Biochemist: The target is a bacterial DUF3224 domain-containing protein: MSTSATGQFDTISWDEHPFGEANGGSKLARATVTNVFRGDIEGRGTLEYLMVYHDDESATFIGLEQVVGRLADREGSFVLQHSGTYRDSVATGTWTVVPGSGTGDLSGLTGEGSFEARHGQPATYTLRLTLD

The starting binder is an antibody Fv: VH: DVQLQESGPSLVKPSQTLSLTCSVTGDPVTSYDLSWIRKFPGNRLEYMGYVKGLYLRKYNPSLKSRISITRDTSKNQYYLDLNSVTTEDTATYYCANEYFDYWGQGTLVTVSA VL: DIVLTQSPATLSVTPGNSVSLSCRASQSVEDLLHWYQQKSHESPRLLIKYASERNSGIPSRFSGSGSGTDFTLSINSVETEDFGMYFCQQVYEDPFTFGGGTKLEIK

In silico complex, binder last:
Amino acid sequence: MSTSATGQFDTISWDEHPFGEANGGSKLARATVTNVFRGDIEGRGTLEYLMVYHDDESATFIGLEQVVGRLADREGSFVLQHSGTYRDSVATGTWTVVPGSGTGDLSGLTGEGSFEARHGQPATYTLRLTLD
Amino acid sequence: DVQLQESGPSLVKPSQTLSLTCSVTGDPVTSYDLSWIRKFPGNRLEYMGYVKGLYLRKYNPSLKSRISITRDTSKNQYYLDLNSVTTEDTATYYCANEYFDYWGQGTLVTVSA
Amino acid sequence: DIVLTQSPATLSVTPGNSVSLSCRASQSVEDLLHWYQQKSHESPRLLIKYASERNSGIPSRFSGSGSGTDFTLSINSVETEDFGMYFCQQVYEDPFTFGGGTKLEIK
Repeated sequence: MSTSATGQFDTISWDEHPFGEANGGSKLARATVTNVFRGDIEGRGTLEYLMVYHDDESATFIGLEQVVGRLADREGSFVLQHSGTYRDSVATGTWTVVPGSGTGDLSGLTGEGSFEARHGQPATYTLRLTLD
Repeated sequence: DVQLQESGPSLVKPSQTLSLTCSVTGDPVTSYDLSWIRKFPGNRLEYMGYVKGLYLRKYNPSLKSRISITRDTSKNQYYLDLNSVTTEDTATYYCANEYFDYWGQGTLVTVSA
Repeated sequence: DIVLTQSPATLSVTPGNSVSLSCRASQSVEDLLHWYQQKSHESPRLLIKYASERNSGIPSRFSGSGSGTDFTLSINSVETEDFGMYFCQQVYEDPFTFGGGTKLEIK
């Protein structure tokens, strides 16, 4: 069964720490982030990001986010793999549901999607999901 | 319950630098973006800018290169520096979180000789 | 910069009556507009976010409507604690500008 999920999320905490400096002066950081999801997904995400800050005021990030909550009437958890960039005050990223990560009524969940986040606004997301 | 509180001098002389601190407390303690806003006499509000994460900043162009917003992650504090102030910088200064649902109490800064 | 024009500048009302406050943007801000209450010597209090979503803890007598350029804050059955300044703010593009405010006062 395939379905589409759309909605928003807000970041409620962001605990960021440097861990290195790359060639050319780029900075490396990691962050523990908590998100609250609304819309077709209702729940809470705990996210670990690894980030590279470039000297042109942009950033590249990857991460894993465990989302606990509900997709429509299905309760459980799943893990999103993040990959994205921050540029010109906009974060954009792609998501993949990590195969095998679903629990409860979300067991067997797979999918791909994206999000966009601008300062001062909730982030928006779209996922295409399949439940075997 | 997140709480924000501004602190710093209430009187600054023209041409000096205005420096304020926003302290963030409560549970959870951290905020991703923190904004500074000021309210002039006569009820005009001006968005000054924000800090995002460790290294990203965005400032209102009206403040040009006079403004600097920084943070100290070890103290959970955010800082506003406004250089070369004039009497026109007299205002109540606020910090607020990214979604503007938490504001500090505000601190009045008077710029006077 | 996006200009927000609030009207009226002052609104006198008897407690128990209902009022509507207007905020108009110089260009579309979609639904990315907030409403605040600010009483004397207090910080702004977020009432309505994103044009129509009531913030946590805000009484149901407050509601917001509109999109694009025209926005309305409605207060049903005004209470004495509601008197003060009301501001709108757009969060569509930097810098996040505010309206000039509407003063709500007792008639």

Where do they meet?

Structural biologist: With each chain numbered sequentially, the heavy chain covers target strands around Trp14, Glu16, Tyr53 and Tyr86, and both chains meet the target loop from His119 to Pro122. None of these binders has been made or assayed; all structures and outcomes are predictions. Each candidate is compared with the best design so far, the reference.

Biochemist: What happens with arginine in place of heavy-chain Tyr50?

Structural biologist: Binding becomes far less likely, by the model. This CDR-H2 tyrosine rests against target His119. Arginine keeps that contact and hydrogen-bonds to target Ser89, but heavy-chain Asp33 and Tyr47 lose their hydrogen bonds to the histidine. A flexible cation may disturb its surroundings.

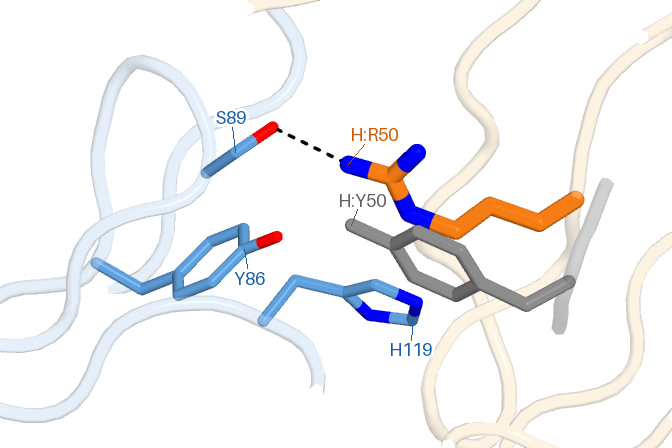
Arginine (orange) in place of heavy-chain Tyr50 (gray), with target Tyr86, Ser89 and His119 (blue). Only one of the repeated predictions is pictured each time, with dashes for its possible hydrogen bonds; a bond that most other predictions lack is treated as absent in the text.

Biochemist: And threonine in place of light-chain Val91?

Structural biologist: The model rates it less likely to bind. The backbone hydrogen bond from this CDR-L3 position to target Gln121 disappears, and light-chain Phe96 leaves target Gly120. Threonine resembles valine in shape, so its polarity may be responsible.

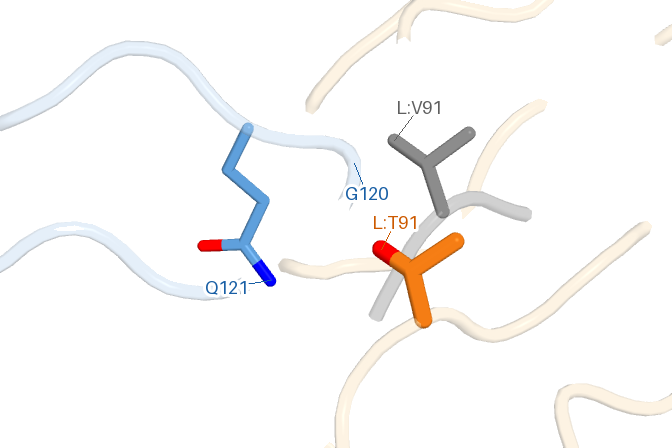
Threonine in place of light-chain Val91, with target Gly120 and Gln121.

Biochemist: What about arginine in place of heavy-chain Val29, with phenylalanine in place of light-chain Leu32?

Structural biologist: This candidate is predicted more likely to bind and becomes the reference. Neither residue at position 29, in CDR-H1, touches the target steadily. In CDR-L1, phenylalanine lies against target Gln121 as leucine does, perhaps offering a broader surface, but neither change can be credited alone.

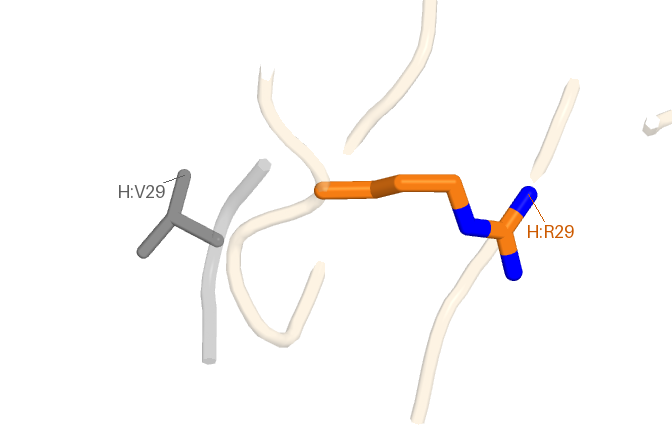
Arginine in place of heavy-chain Val29, with no target residue near enough to show.

Biochemist: Phenylalanine in place of heavy-chain Lys52?

Structural biologist: Binding is more likely, by the model, and the change is kept. This CDR-H2 position switches partners from target Tyr86 to Trp14. Contact between aromatic rings plausibly outweighs the hydrogen bond that heavy-chain Tyr47 loses to target His119.

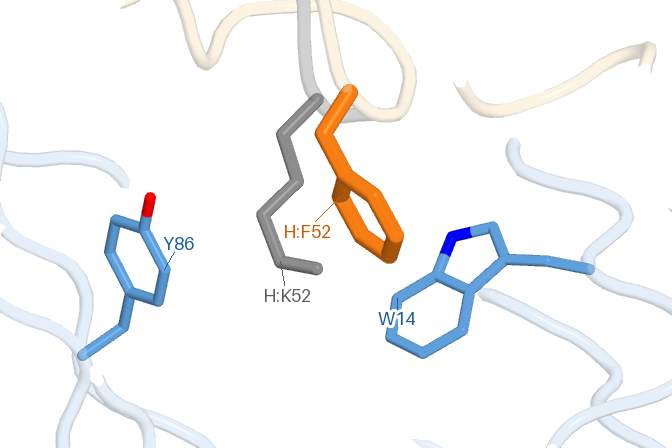
Phenylalanine in place of heavy-chain Lys52, with target Trp14 and Tyr86.

Biochemist: How does glutamine in place of heavy-chain Phe52 fare?

Structural biologist: It comes out less likely to bind in the model, so phenylalanine stays. Glutamine trades target Trp14 for a hydrogen bond to Tyr86, and heavy-chain Lys58 loses its salt bridge with target Asp88. The new bond apparently cannot repay those losses.

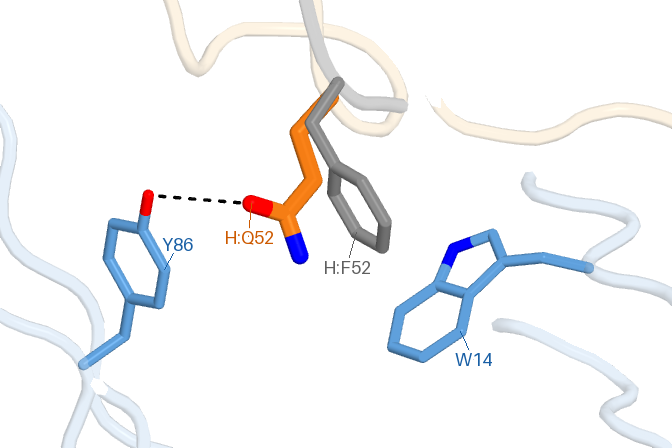
Glutamine in place of heavy-chain Phe52, with target Trp14 and Tyr86.

Biochemist: Take serine in place of heavy-chain Asp33, with tyrosine in place of heavy-chain Glu98.

Structural biologist: The model finds this candidate more likely to bind, and both changes carry forward. Serine gives up aspartate's hydrogen bond to target His119. In CDR-H3, tyrosine, like glutamate, touches that histidine and bonds to the target's Gly120 backbone. Heavy-chain Arg29 now pairs backbone to backbone with target Trp14 and touches Asp15. Shedding negative charge may suit these acidic strands, though the changes' separate effects are unknown.

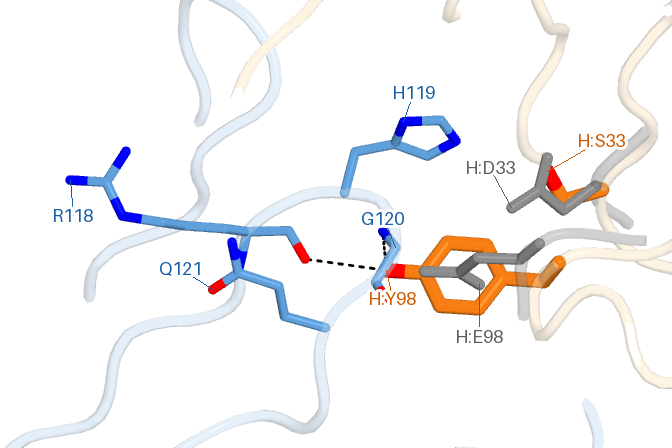
Tyrosine and serine in place of heavy-chain Glu98 and Asp33, with target Arg118 through Gln121.

Biochemist: And glycine in place of heavy-chain Phe52, with leucine in place of heavy-chain Tyr55?

Structural biologist: Predicted binding is far less likely. Leucine retains tyrosine's contacts with target Lys27 and Tyr53, but glycine has no side chain to reach target Trp14, and heavy-chain Leu54 slips off target His17. The missing Phe52 ring is the likelier cause, although leucine may contribute.

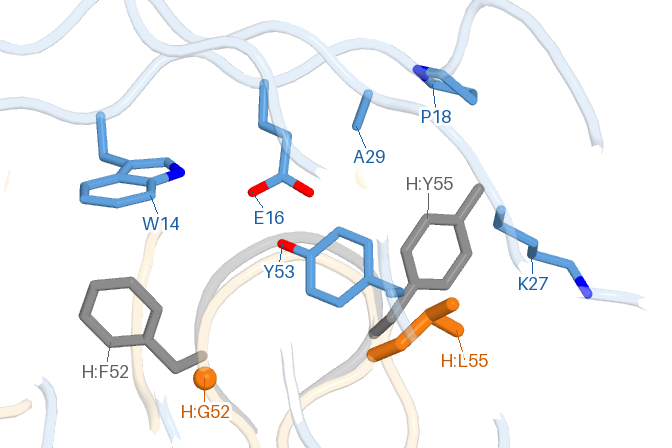
Leucine and glycine in place of heavy-chain Tyr55 and Phe52, with target Trp14, Lys27 and Tyr53.

Biochemist: What of glutamate in place of heavy-chain Tyr98, with asparagine in place of heavy-chain Tyr99?

Structural biologist: That candidate is far less likely to bind, by the model, and its pose shifts. The tyrosines touch target His119 and Asp10 and bond to the target backbone at Gly120 and Thr11. Glutamate instead lies along target Ser13 to Asp15, near the aspartate's like charge, while asparagine only grazes Ser13. Lost packing and repulsion may both matter.

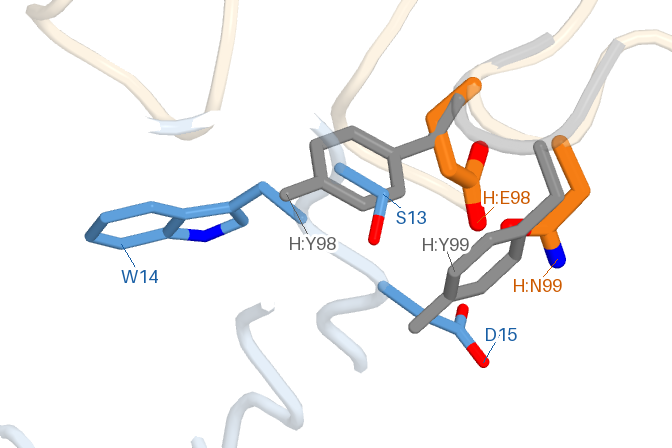
Glutamate and asparagine in place of heavy-chain Tyr98 and Tyr99, with target Ser13 through Asp15 and the old binder laid onto the new pose.

Biochemist: Tyrosine in place of light-chain Phe96?

Structural biologist: The model puts it about as likely to bind, so the reference stands. Either ring meets target His119. Tyrosine adds a hydrogen bond to that residue's backbone, but light-chain Tyr50 and Tyr92 lose theirs to target Gly120 and Gln121, which may cancel the gain.

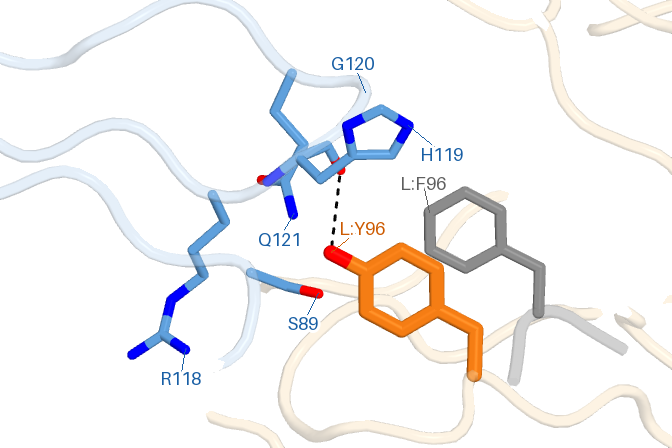
Tyrosine in place of light-chain Phe96, with target Ser89 and Arg118 through Gln121.

Biochemist: How about serine in place of heavy-chain Thr30?

Structural biologist: The predicted chance of binding hardly moves, and threonine stays. Both merely brush target Ile12 and Ser13, so threonine's methyl group seems to add little.

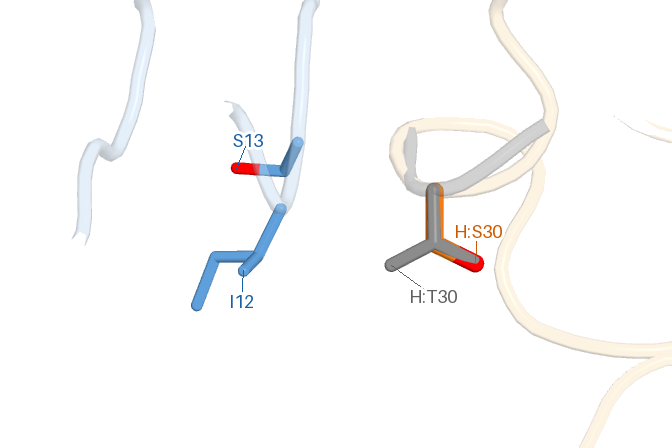
Serine in place of heavy-chain Thr30, with target Ile12 and Ser13.

Biochemist: And glutamine in place of heavy-chain Tyr50?

Structural biologist: It makes binding far less likely, by the model. In the reference, tyrosine rests on target His119 and hydrogen-bonds to target Tyr86 and Ser89. The candidate cannot be placed reliably, so its contacts are unknown. Together with the arginine result, this suggests that polar groups alone cannot replace the ring.

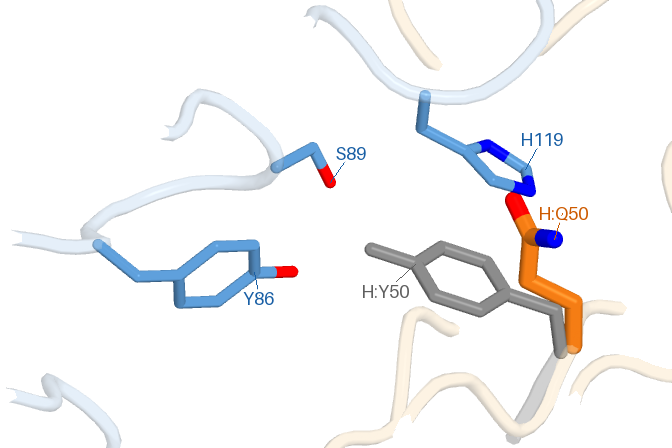
Glutamine in place of heavy-chain Tyr50, laid onto the reference pose, with target Tyr86, Ser89 and His119.

Biochemist: What does aspartate in place of light-chain Val91 do?

Structural biologist: The model judges it far less likely to bind. Aspartate still hydrogen-bonds to target Gln121 but loses valine's contact with Gly120. Farther away, heavy-chain Arg29 lets go of target Trp14 and Asp15. As with threonine, polarity seems unwelcome here, and charge more so.

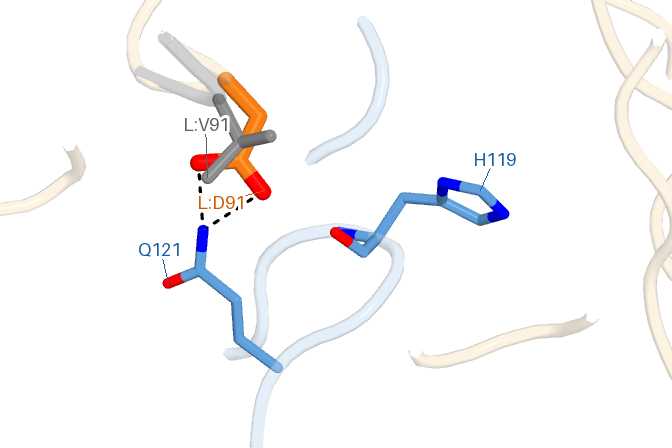
Aspartate in place of light-chain Val91, with target His119 and Gln121 and the old binder laid onto the new pose.

Biochemist: Consider lysine in place of heavy-chain Leu54, with asparagine in place of heavy-chain Leu56.

Structural biologist: Binding is predicted to be less likely. Lysine keeps the backbone hydrogen bond to target Glu16 but loses His17; asparagine bonds to target Tyr86 but loses Tyr53. Reduced hydrophobic coverage by CDR-H2 may explain it, through either change or both.

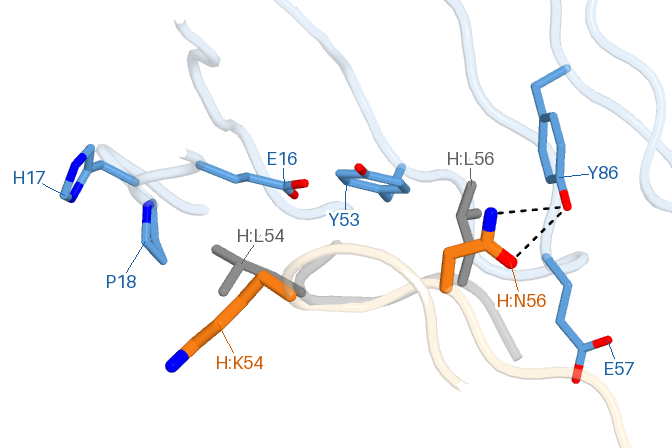
Lysine and asparagine in place of heavy-chain Leu54 and Leu56, with target Glu16, His17, Tyr53 and Tyr86.

Biochemist: Leucine in place of light-chain Phe32, with glycine in place of light-chain Tyr92?

Structural biologist: This candidate is less likely to bind, by the model. Leucine still touches target Gln121, while position 92's backbone hydrogen bond moves from that glutamine to target Arg118. Losing both rings may loosen the fit around the loop, but the effects cannot be separated.

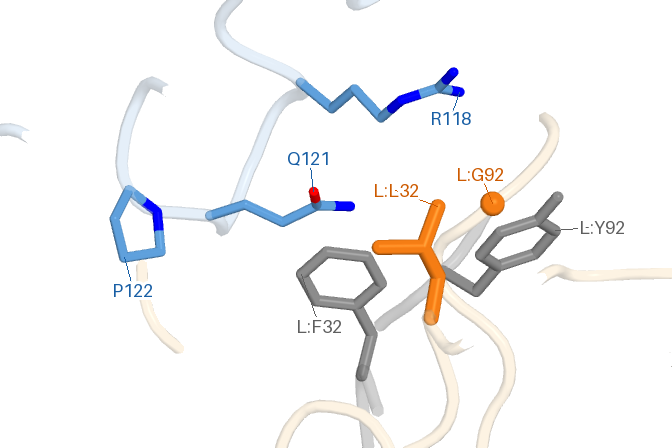
Leucine and glycine in place of light-chain Phe32 and Tyr92, with target Arg118, Gln121 and Pro122.

Biochemist: What about leucine in place of heavy-chain Tyr98?

Structural biologist: Modelled binding is about equally likely, and tyrosine is retained. Leucine keeps contact with target His119 without the hydrogen bond to Gly120, suggesting that uncharged bulk matters more here than that bond.

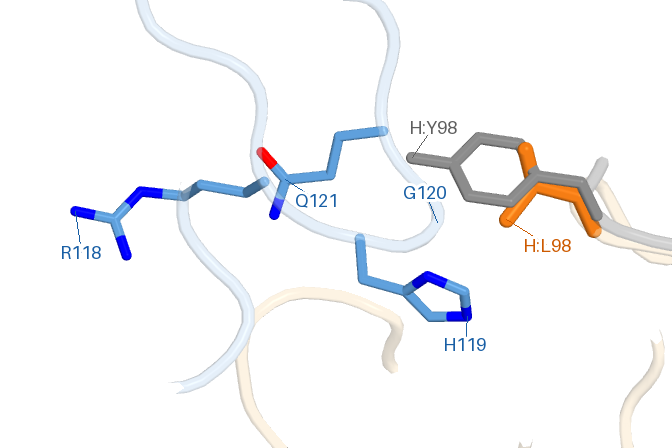
Leucine in place of heavy-chain Tyr98, with target Arg118 through Gln121.

Biochemist: And lysine in place of heavy-chain Arg29?

Structural biologist: The model sees it as about as likely to bind, so arginine remains. Both long, positive side chains lie against target Asp15, and the hydrogen bond with target Trp14 persists, using only backbone atoms.

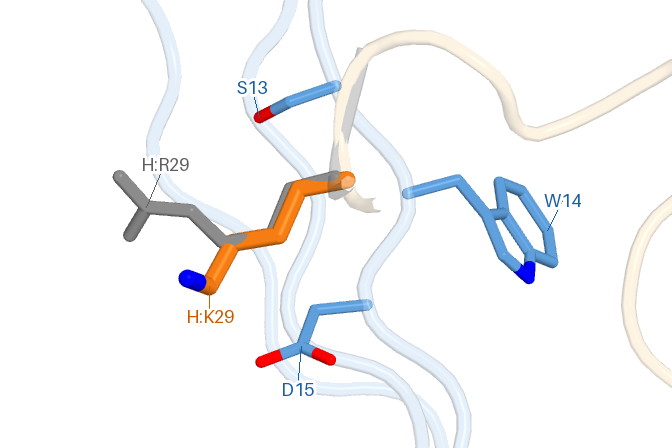
Lysine in place of heavy-chain Arg29, with target Ser13 through Asp15.

Biochemist: Which design is best overall?

Structural biologist: The reference carrying heavy-chain Arg29, Ser33, Phe52 and Tyr98, plus light-chain Phe32. By the model, it is far more likely to bind than the start, and its interface is predicted with confidence. Its sequence is: VH: DVQLQESGPSLVKPSQTLSLTCSVTGDPRTSYSLSWIRKFPGNRLEYMGYVFGLYLRKYNPSLKSRISITRDTSKNQYYLDLNSVTTEDTATYYCANYYFDYWGQGTLVTVSA VL: DIVLTQSPATLSVTPGNSVSLSCRASQSVEDFLHWYQQKSHESPRLLIKYASERNSGIPSRFSGSGSGTDFTLSINSVETEDFGMYFCQQVYEDPFTFGGGTKLEIK

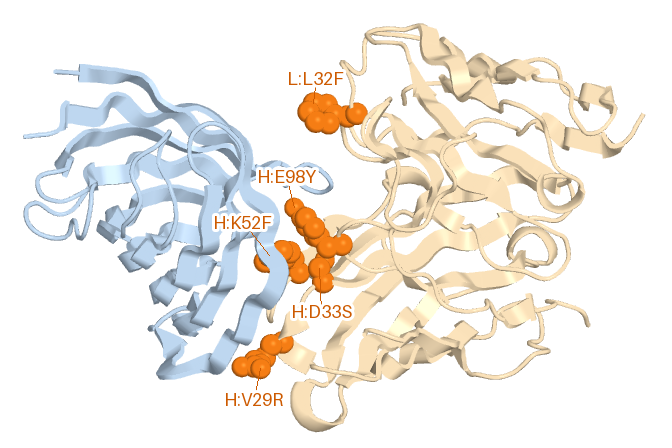
The final complex, target pale blue and binder pale orange, with side chains that differ from the start as orange spheres.

Biochemist: So what does this target want from a binder?

Structural biologist: The predictions favor aromatic and hydrophobic contact, supported by backbone hydrogen bonds. On the strands, that means heavy-chain Phe52 against target Trp14, probably helped by heavy-chain Leu54, Leu56 and Tyr99. Arginine and lysine serve about equally at heavy-chain position 29, beside target Asp15.

Around the target's His119 loop, they favor tyrosine at heavy-chain position 50, a bulky uncharged residue at heavy-chain 98, nonpolar valine at light-chain 91 and, less certainly, rings at light-chain 32 and 92. They argue against negative charge near target Asp15 or at light-chain 91, and against giving up close packing for an extra hydrogen bond.